A tryptophan stands out on a greasy helix near the N-terminus of the target, a DUF4442 domain-containing protein from a Gammaproteobacteria bacterium. The binder is a 63-residue minibinder. All structures and changes in binding here come from computation, not experiment.

Target: MLPAGATLFSLFLGWYAPYSGTIRARLEALEPGFARVVLRDRRGVRNHLKSIHAIALINLGEIATGLAVLSTLPGNMRGIVLGLNAEYLKKARGKLTASAKFELPAKIDDNTPCQARTDIVDEAGEVVAIIRADWLIGYKKQL

Starting binder: DPLDKLDEDPEYPDVDAQFKAAYRKAKASGDADDLTDDEVIRLYRMAKQVVRNGFGDYAEDAV

This is the structural model for those sequences.
Amino acid sequence: MLPAGATLFSLFLGWYAPYSGTIRARLEALEPGFARVVLRDRRGVRNHLKSIHAIALINLGEIATGLAVLSTLPGNMRGIVLGLNAEYLKKARGKLTASAKFELPAKIDDNTPCQARTDIVDEAGEVVAIIRADWLIGYKKQL
Amino acid sequence: DPLDKLDEDPEYPDVDAQFKAAYRKAKASGDADDLTDDEVIRLYRMAKQVVRNGFGDYAEDAV
């Protein structure tokens, strides 16, 4: 996906998910079952110690894992996030990248739990945080 | 104009309107100049899929 396409989609997502728009994450790649999202280090996302805020990191991970999940679901399925967990491993500074992969479970019924994960990396390639998203997916009600 | 080629869904008119607004903004600033019509349509379908397949977080339905 080209950076220009990422700008268009990022503007759309800032409307659709306005709280998530506040961290100004940029979509770098989006394909069914995969998303890569970038967060820039700026004053608006920093904590009082001048590192990127833990809540901005969990929001970045939520965006990346959520796009990975929702982009792979066929039109007769739906999903909802039930929980987010974060492990913080390193002070987060500079440009951060969250990449998430997701594959559908082998068996899916009305309410199938599943998980998606992203390891958020800094410019040195080191993991600063691990974000896990617990999802519930299932088939839409048919009439 | 790729916006004339979108497979719009009358159940999601706000999605269509906001995607068009985002495209026009990106195009006006030059940030969309390298996108082909097919790429714009593919991005639209992905945006629609993300909206259609999500039903919010649990807090919206719990109360």

Initially, the binder's first helix lies against the target's Leu8, Leu11, Phe12 and Trp15. Its second helix reaches Phe9, Leu67 and Leu70, and the following loop meets a target strand at Ile80. Each round mutates the parent sequence, the best design so far.

## Round 1: Y58Q

Y58Q ranks level with the parent sequence and is not kept. The binder's loop residue Tyr58 rests against the target's Ile80 and Leu82, whereas glutamine only grazes Arg78. The aromatic contact appears dispensable.

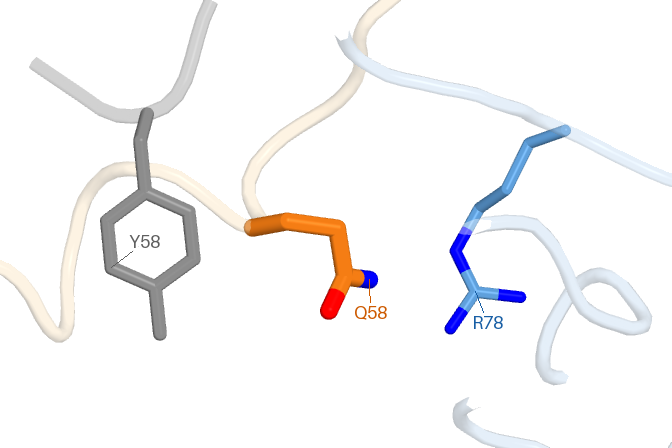
Y58Q near the target's Arg78, with the old binder overlaid on the new pose: old side chain gray, new one orange, target residues blue. In every panel, a dashed line is a polar contact in that particular model; the discussion ignores those that don't recur across predictions.

## Round 2: V51L+N53D+D57I

V51L+N53D+D57I is expected to be a weaker binder, and its position on the target becomes uncertain. In the parent sequence, Val51 touches the target's Phe12 and Tyr16, Asn53 hydrogen-bonds to the backbone of Leu70 and Leu73, and Asp57 brushes Ile80. Aspartate lacks asparagine's side-chain hydrogen-bond donor, a plausible cost, though the mutations cannot be separated.

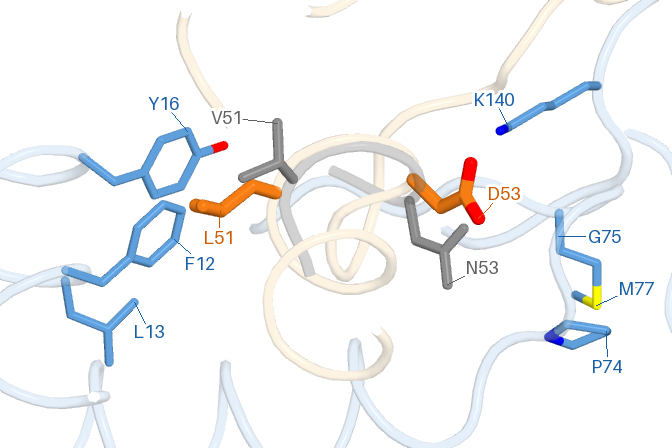
N53D and V51L overlaid on the earlier pose, near target residues including Phe12, Tyr16 and Pro74.

## Round 3: A22G

A22G ranks worse, with no reliable placement. The binder's Ala22, in the first helix, sits against the target's Leu11. Glycine removes that methyl group and tends to loosen helices, and either effect could matter.

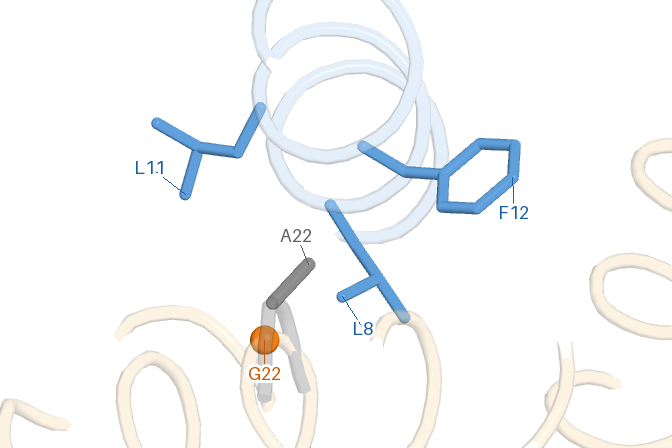
A22G beside the target's Leu8, Leu11 and Phe12.

## Round 4: Q18A

Q18A is expected to be a far stronger binder and becomes the parent sequence. Gln18, in the binder's first helix, lies against the target's Phe12 and Trp15. Alanine keeps both and adds Tyr16.

The binder's Val15 also gains Tyr16, Ala21 gains Trp15 and Phe55 gains Leu13, while Asp14 leaves Trp15 and Val51 leaves Phe12. Replacing a long polar side chain with a methyl probably lets the helix settle more snugly against the aromatic rings.

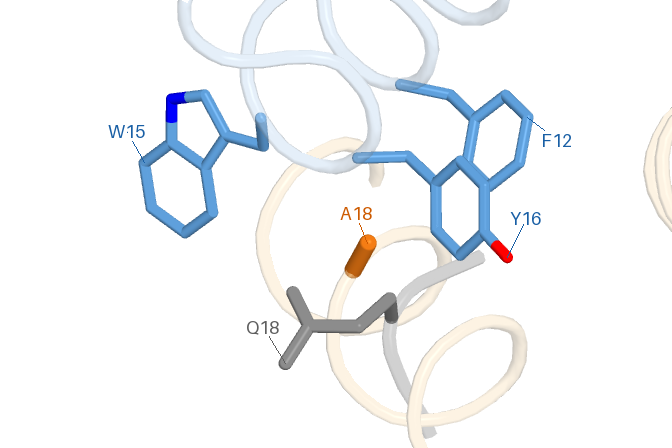
Q18A with the target's Phe12, Trp15 and Tyr16.

## Round 5: L43V+M46Q+N53R

With L43V+M46Q+N53R the design ranks better, and all three second-helix mutations are carried forward. The binder's Val43 keeps leucine's contacts with the target's Gly5 and Leu8 and adds Phe9. Gln46 retains Phe9 but gives up methionine's contacts with Leu30 and Ser71. Arg53, a hydrogen-bond donor like asparagine, keeps the bonds to the backbone of Leu73 and Gly79, trading one to Lys140 for one to the Leu70 backbone.

Elsewhere, the binder's Val51 regains Phe12 and Gln49 loses its hydrogen bonds to the target backbone. These mixed changes single out no mutation as the cause.

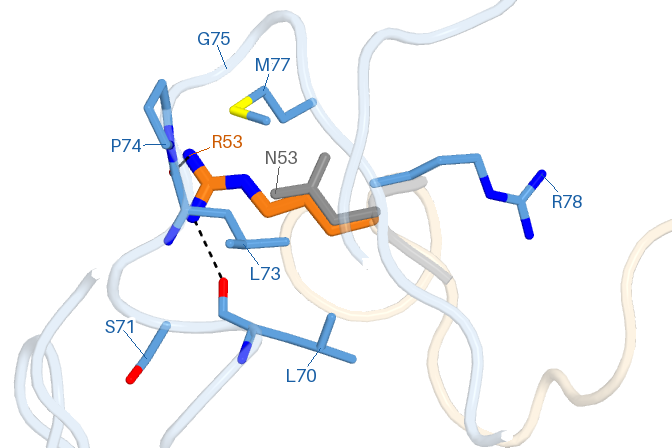
N53R among target residues including Leu70, Leu73 and Arg78.

## Round 6: K25Q+V50I+G56L

K25Q+V50I+G56L leaves the ranking essentially unchanged, so the parent sequence stays. In the binder's first helix, Gln25 lies against the target's Leu11, which lysine hardly reached, and hydrogen-bonds to Trp15. Ile50 keeps Leu70 but swaps Leu67 for Ser71, and the loop's Leu56 leans on Glu62 and Ile63. The binder's Phe55 gains Tyr16, while Gln46 loses Phe9 and Glu60 loses Ile80. Gains and losses may cancel.

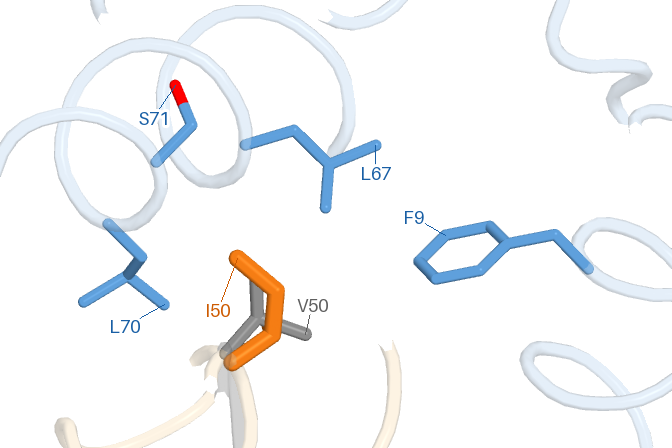
V50I with the target's Phe9, Leu67, Leu70 and Ser71.

## Round 7: R45K

R45K makes no appreciable difference to the ranking and is set aside. Neither side chain at this position in the binder's second helix holds a lasting contact with the target, and the positive charge is preserved.

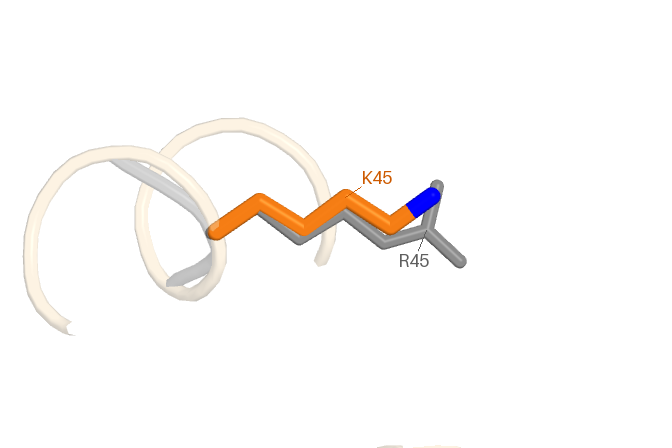
R45K, with no target residue near enough to draw.

## Round 8: V15A+K25Q+A59G

V15A+K25Q+A59G is expected to be a stronger binder and becomes the new parent sequence. The binder's Ala15 covers the target's Phe12 and Tyr16 as valine did, with less bulk. Gln25 again meets Leu11 and hydrogen-bonds to Trp15. In the loop, Gly59 preserves alanine's backbone hydrogen bond with Val81.

The binder's Phe55 gains Tyr16, Gln49 bonds to the Ser71 backbone, and the Arg52 backbone bonds to Lys140. A smaller residue facing the rings echoes round 4, but credit belongs to the set, especially as K25Q also appeared in a neutral combination.

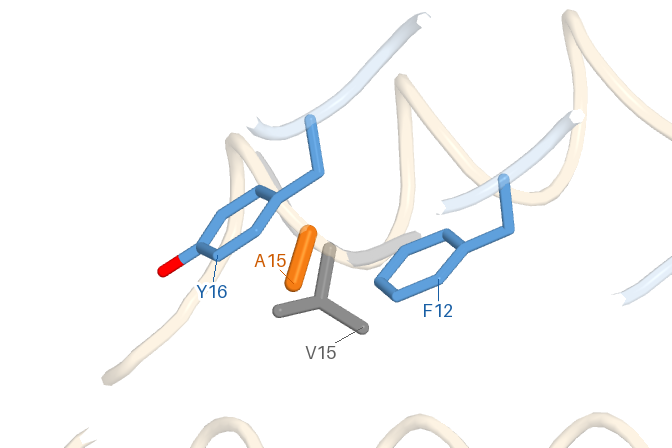
V15A against the target's Phe12 and Tyr16.

## Round 9: G54P

G54P ranks worse, and the binder shifts on the target. Its Gly54, just after the second helix, lightly touches the target's Leu70, Arg78 and Gly79; proline grazes only Arg78. The binder's Ala15 and Val51 both lose Phe12, and Arg52 loses Lys140, although Gln46 bonds to the Leu30 backbone and Val50 gains Phe9 and Ser71. Proline's ring probably forbids a turn that glycine allows.

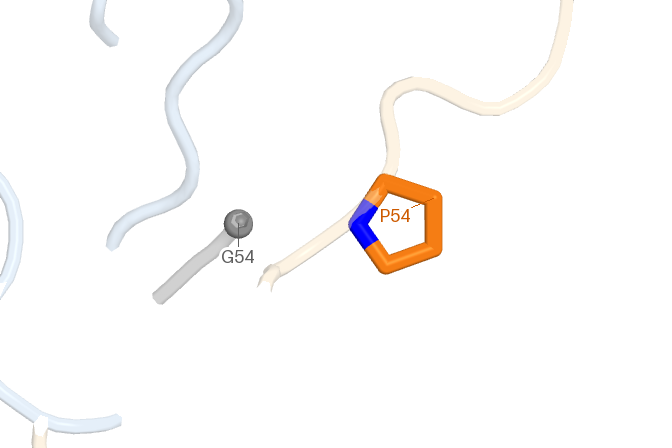
G54P, with the old binder overlaid on the new pose and no target residue close enough to draw.

## Round 10: A22F+V40D+D57M

A far weaker binder is expected from A22F+V40D+D57M, which cannot be placed with confidence. In the parent sequence, Ala22 nestles against the target's Leu11 and Phe12, Val40 skims Leu8, and Asp57 forms a salt bridge with Arg78 beside Ile80. Phenylalanine may crowd the helix, aspartate puts charge near a leucine, and methionine cannot form the salt bridge. Any of these could contribute.

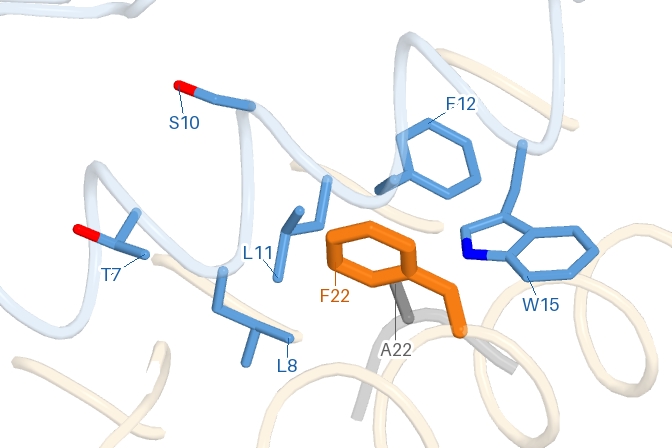
A22F overlaid on the earlier pose, near target residues including Leu11, Phe12 and Trp15.

## Round 11: A15M+D31W+L35G

A15M+D31W+L35G ranks far worse and yields no dependable model of the complex. The binder's Ala15 had faced the target's Phe12 and Tyr16. Between the binder's helices, Asp31 had touched Thr7, and Leu35 had covered Ala4, Gly5 and Leu8. Adding bulk at two contacts while stripping a hydrophobic side chain from another may spoil the fit in several ways.

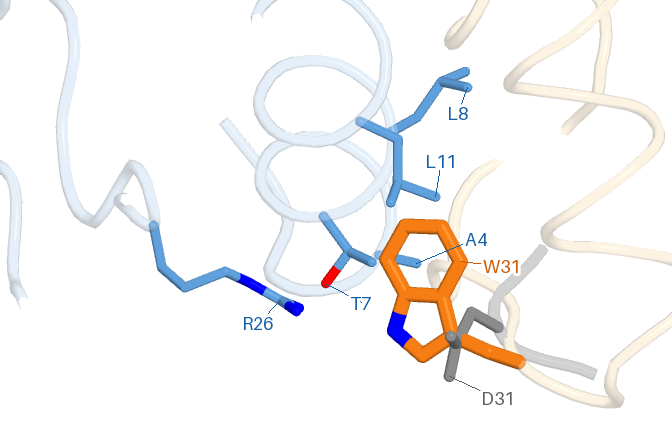
D31W overlaid on the earlier pose, near target residues including Ala4, Thr7 and Leu11.

## Round 12: A15K+E39V+G59V

A15K+E39V+G59V is also expected to bind far more weakly, with its docking left unresolved. Lysine brings length and charge to where the binder's Ala15 meets the target's Phe12 and Tyr16. Valines replace Glu39, which touches the target's Leu2, and Gly59, which pairs with the Val81 backbone. Crowding at binder position 15 would fit both this round and the previous one, but neither isolates it.

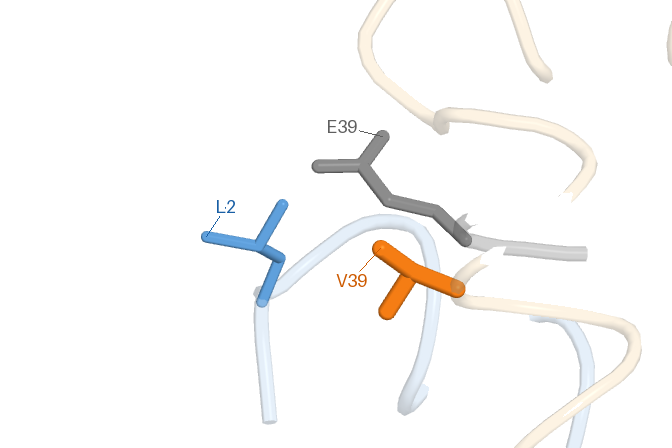
E39V overlaid on the earlier pose, beside the target's Leu2.

## Round 13: F55L

F55L ranks about the same as the parent sequence, which is retained. The binder's loop residue Phe55 contacts the target's Leu13, Tyr16, Leu67 and Leu70, and leucine keeps all but Leu67. The binder's Tyr58 gains a hydrogen bond to Glu62, while Gln49 loses Ser71 and Glu60 loses Leu136. This pocket seems to accept a sizeable hydrophobic group with or without a ring.

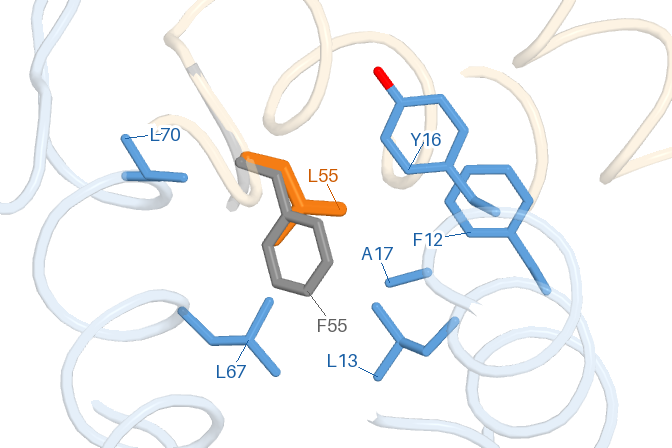
F55L among target residues including Leu13, Tyr16, Leu67 and Leu70.

## Round 14: A18E+L35F+V40A

For A18E+L35F+V40A the ranking is far worse, and the binding arrangement is uncertain. Glutamate puts a long, charged side chain where the binder's Ala18 meets the target's Phe12, Trp15 and Tyr16. Round 4 makes this a likely culprit. However, phenylalanine also enlarges the binder's Leu35 against Ala4, Gly5 and Leu8, and alanine shortens Val40 at the fringe of Leu8.

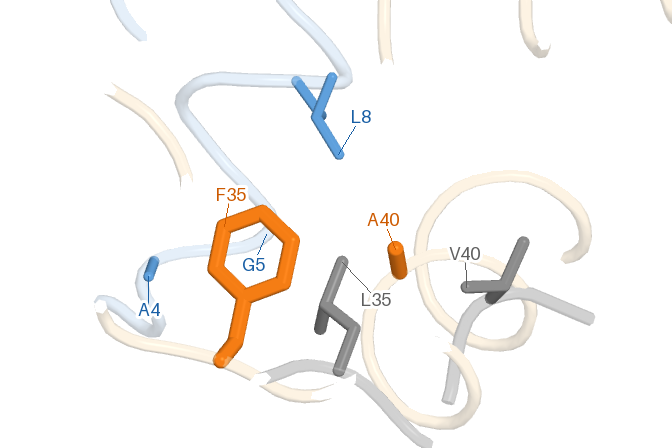
L35F and V40A near the target's Ala4, Gly5 and Leu8.

## Round 15: A22Y

A22Y is expected to be a far weaker binder. Tyrosine keeps alanine's contacts with the target's Leu11 and Phe12 and adds Trp15, and the binder's Gln46 gains Leu30. But along the binder's first helix, Ala18 loses Tyr16, Ala21 loses Trp15 and Gln25 loses Leu11. The ring appears to act as a wedge, gaining contact at its neighbours' expense.

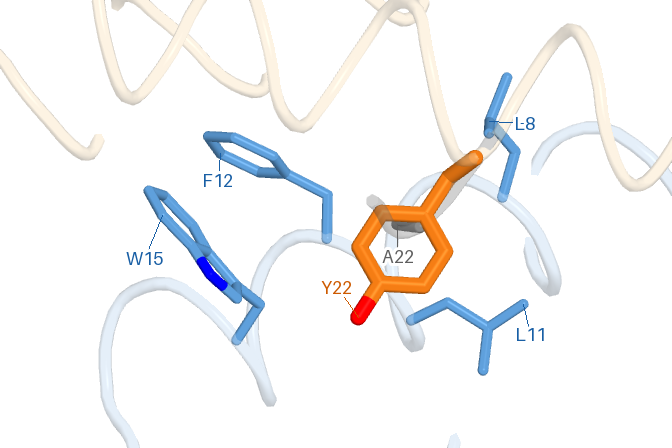
A22Y with the target's Leu8, Leu11, Phe12 and Trp15.

## Round 16: A22V

A22V likewise ranks far worse. Valine adds the target's Trp15 to Leu11 and Phe12, but the binder's Ala15 loses Phe12, Ala18 loses Tyr16 and Ala21 loses Trp15. Even a small branched side chain seems to prop the helix away. Since glycine also ranked worse, the space here appears to suit a single methyl.

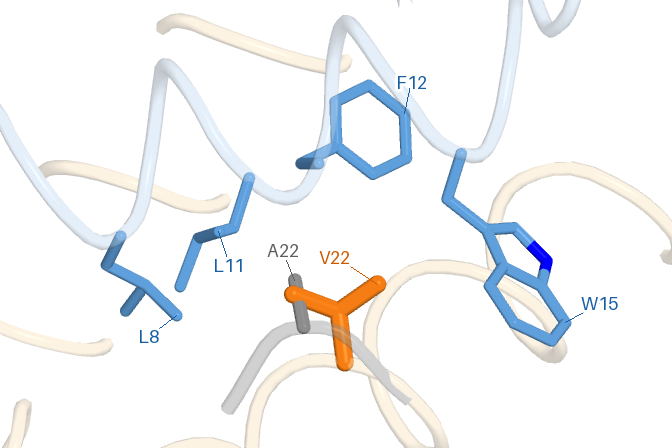
A22V with the target's Leu8, Leu11, Phe12 and Trp15.

## The resulting design

The best design is the parent sequence from round 8, carrying V15A+Q18A+K25Q+L43V+M46Q+N53R+A59G. It ranks far better than the start, and its interface is predicted with confidence.

Final binder: DPLDKLDEDPEYPDADAAFKAAYRQAKASGDADDLTDDEVIRVYRQAKQVVRRGFGDYGEDAV

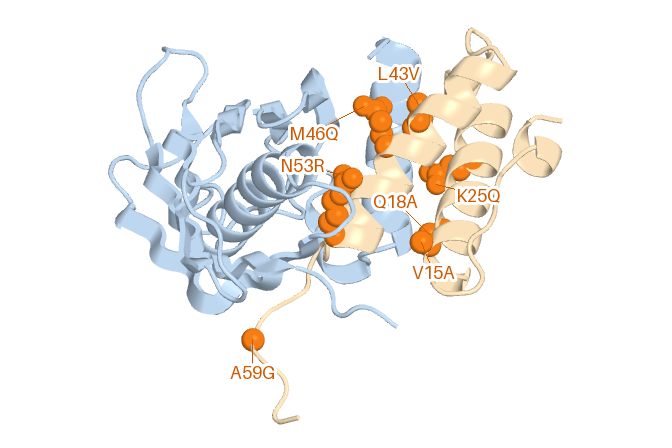
The whole final complex, with the target pale blue, the binder pale orange and side chains that differ from the start as orange spheres.

## What the target wants

The predictions favor a first helix with small side chains facing the target's Leu11, Phe12, Trp15 and Tyr16. The clearest evidence is for alanine at binder positions 18 and 22. Ala15, and Gln25 with its bond to Trp15, are supported only in combination.

The modelled interface also rests on the binder's hydrophobic Phe19, Leu35, Val43, Ala47, Val50 and Val51, with phenylalanine or leucine at position 55. Its polar anchors are Arg53, donating to the target backbone, Asp57, pairing with the target's Arg78, and backbone hydrogen bonds from binder positions 57 and 59 to the target's Val81. Binder positions 45 and 58 tolerated the substitutions tried.

The predictions argue against glycine or anything larger than alanine at binder position 22, proline at 54 and, less certainly, long or charged side chains at 15 and 18. Above all, they favor letting the first helix lie close to the target's aromatic rings.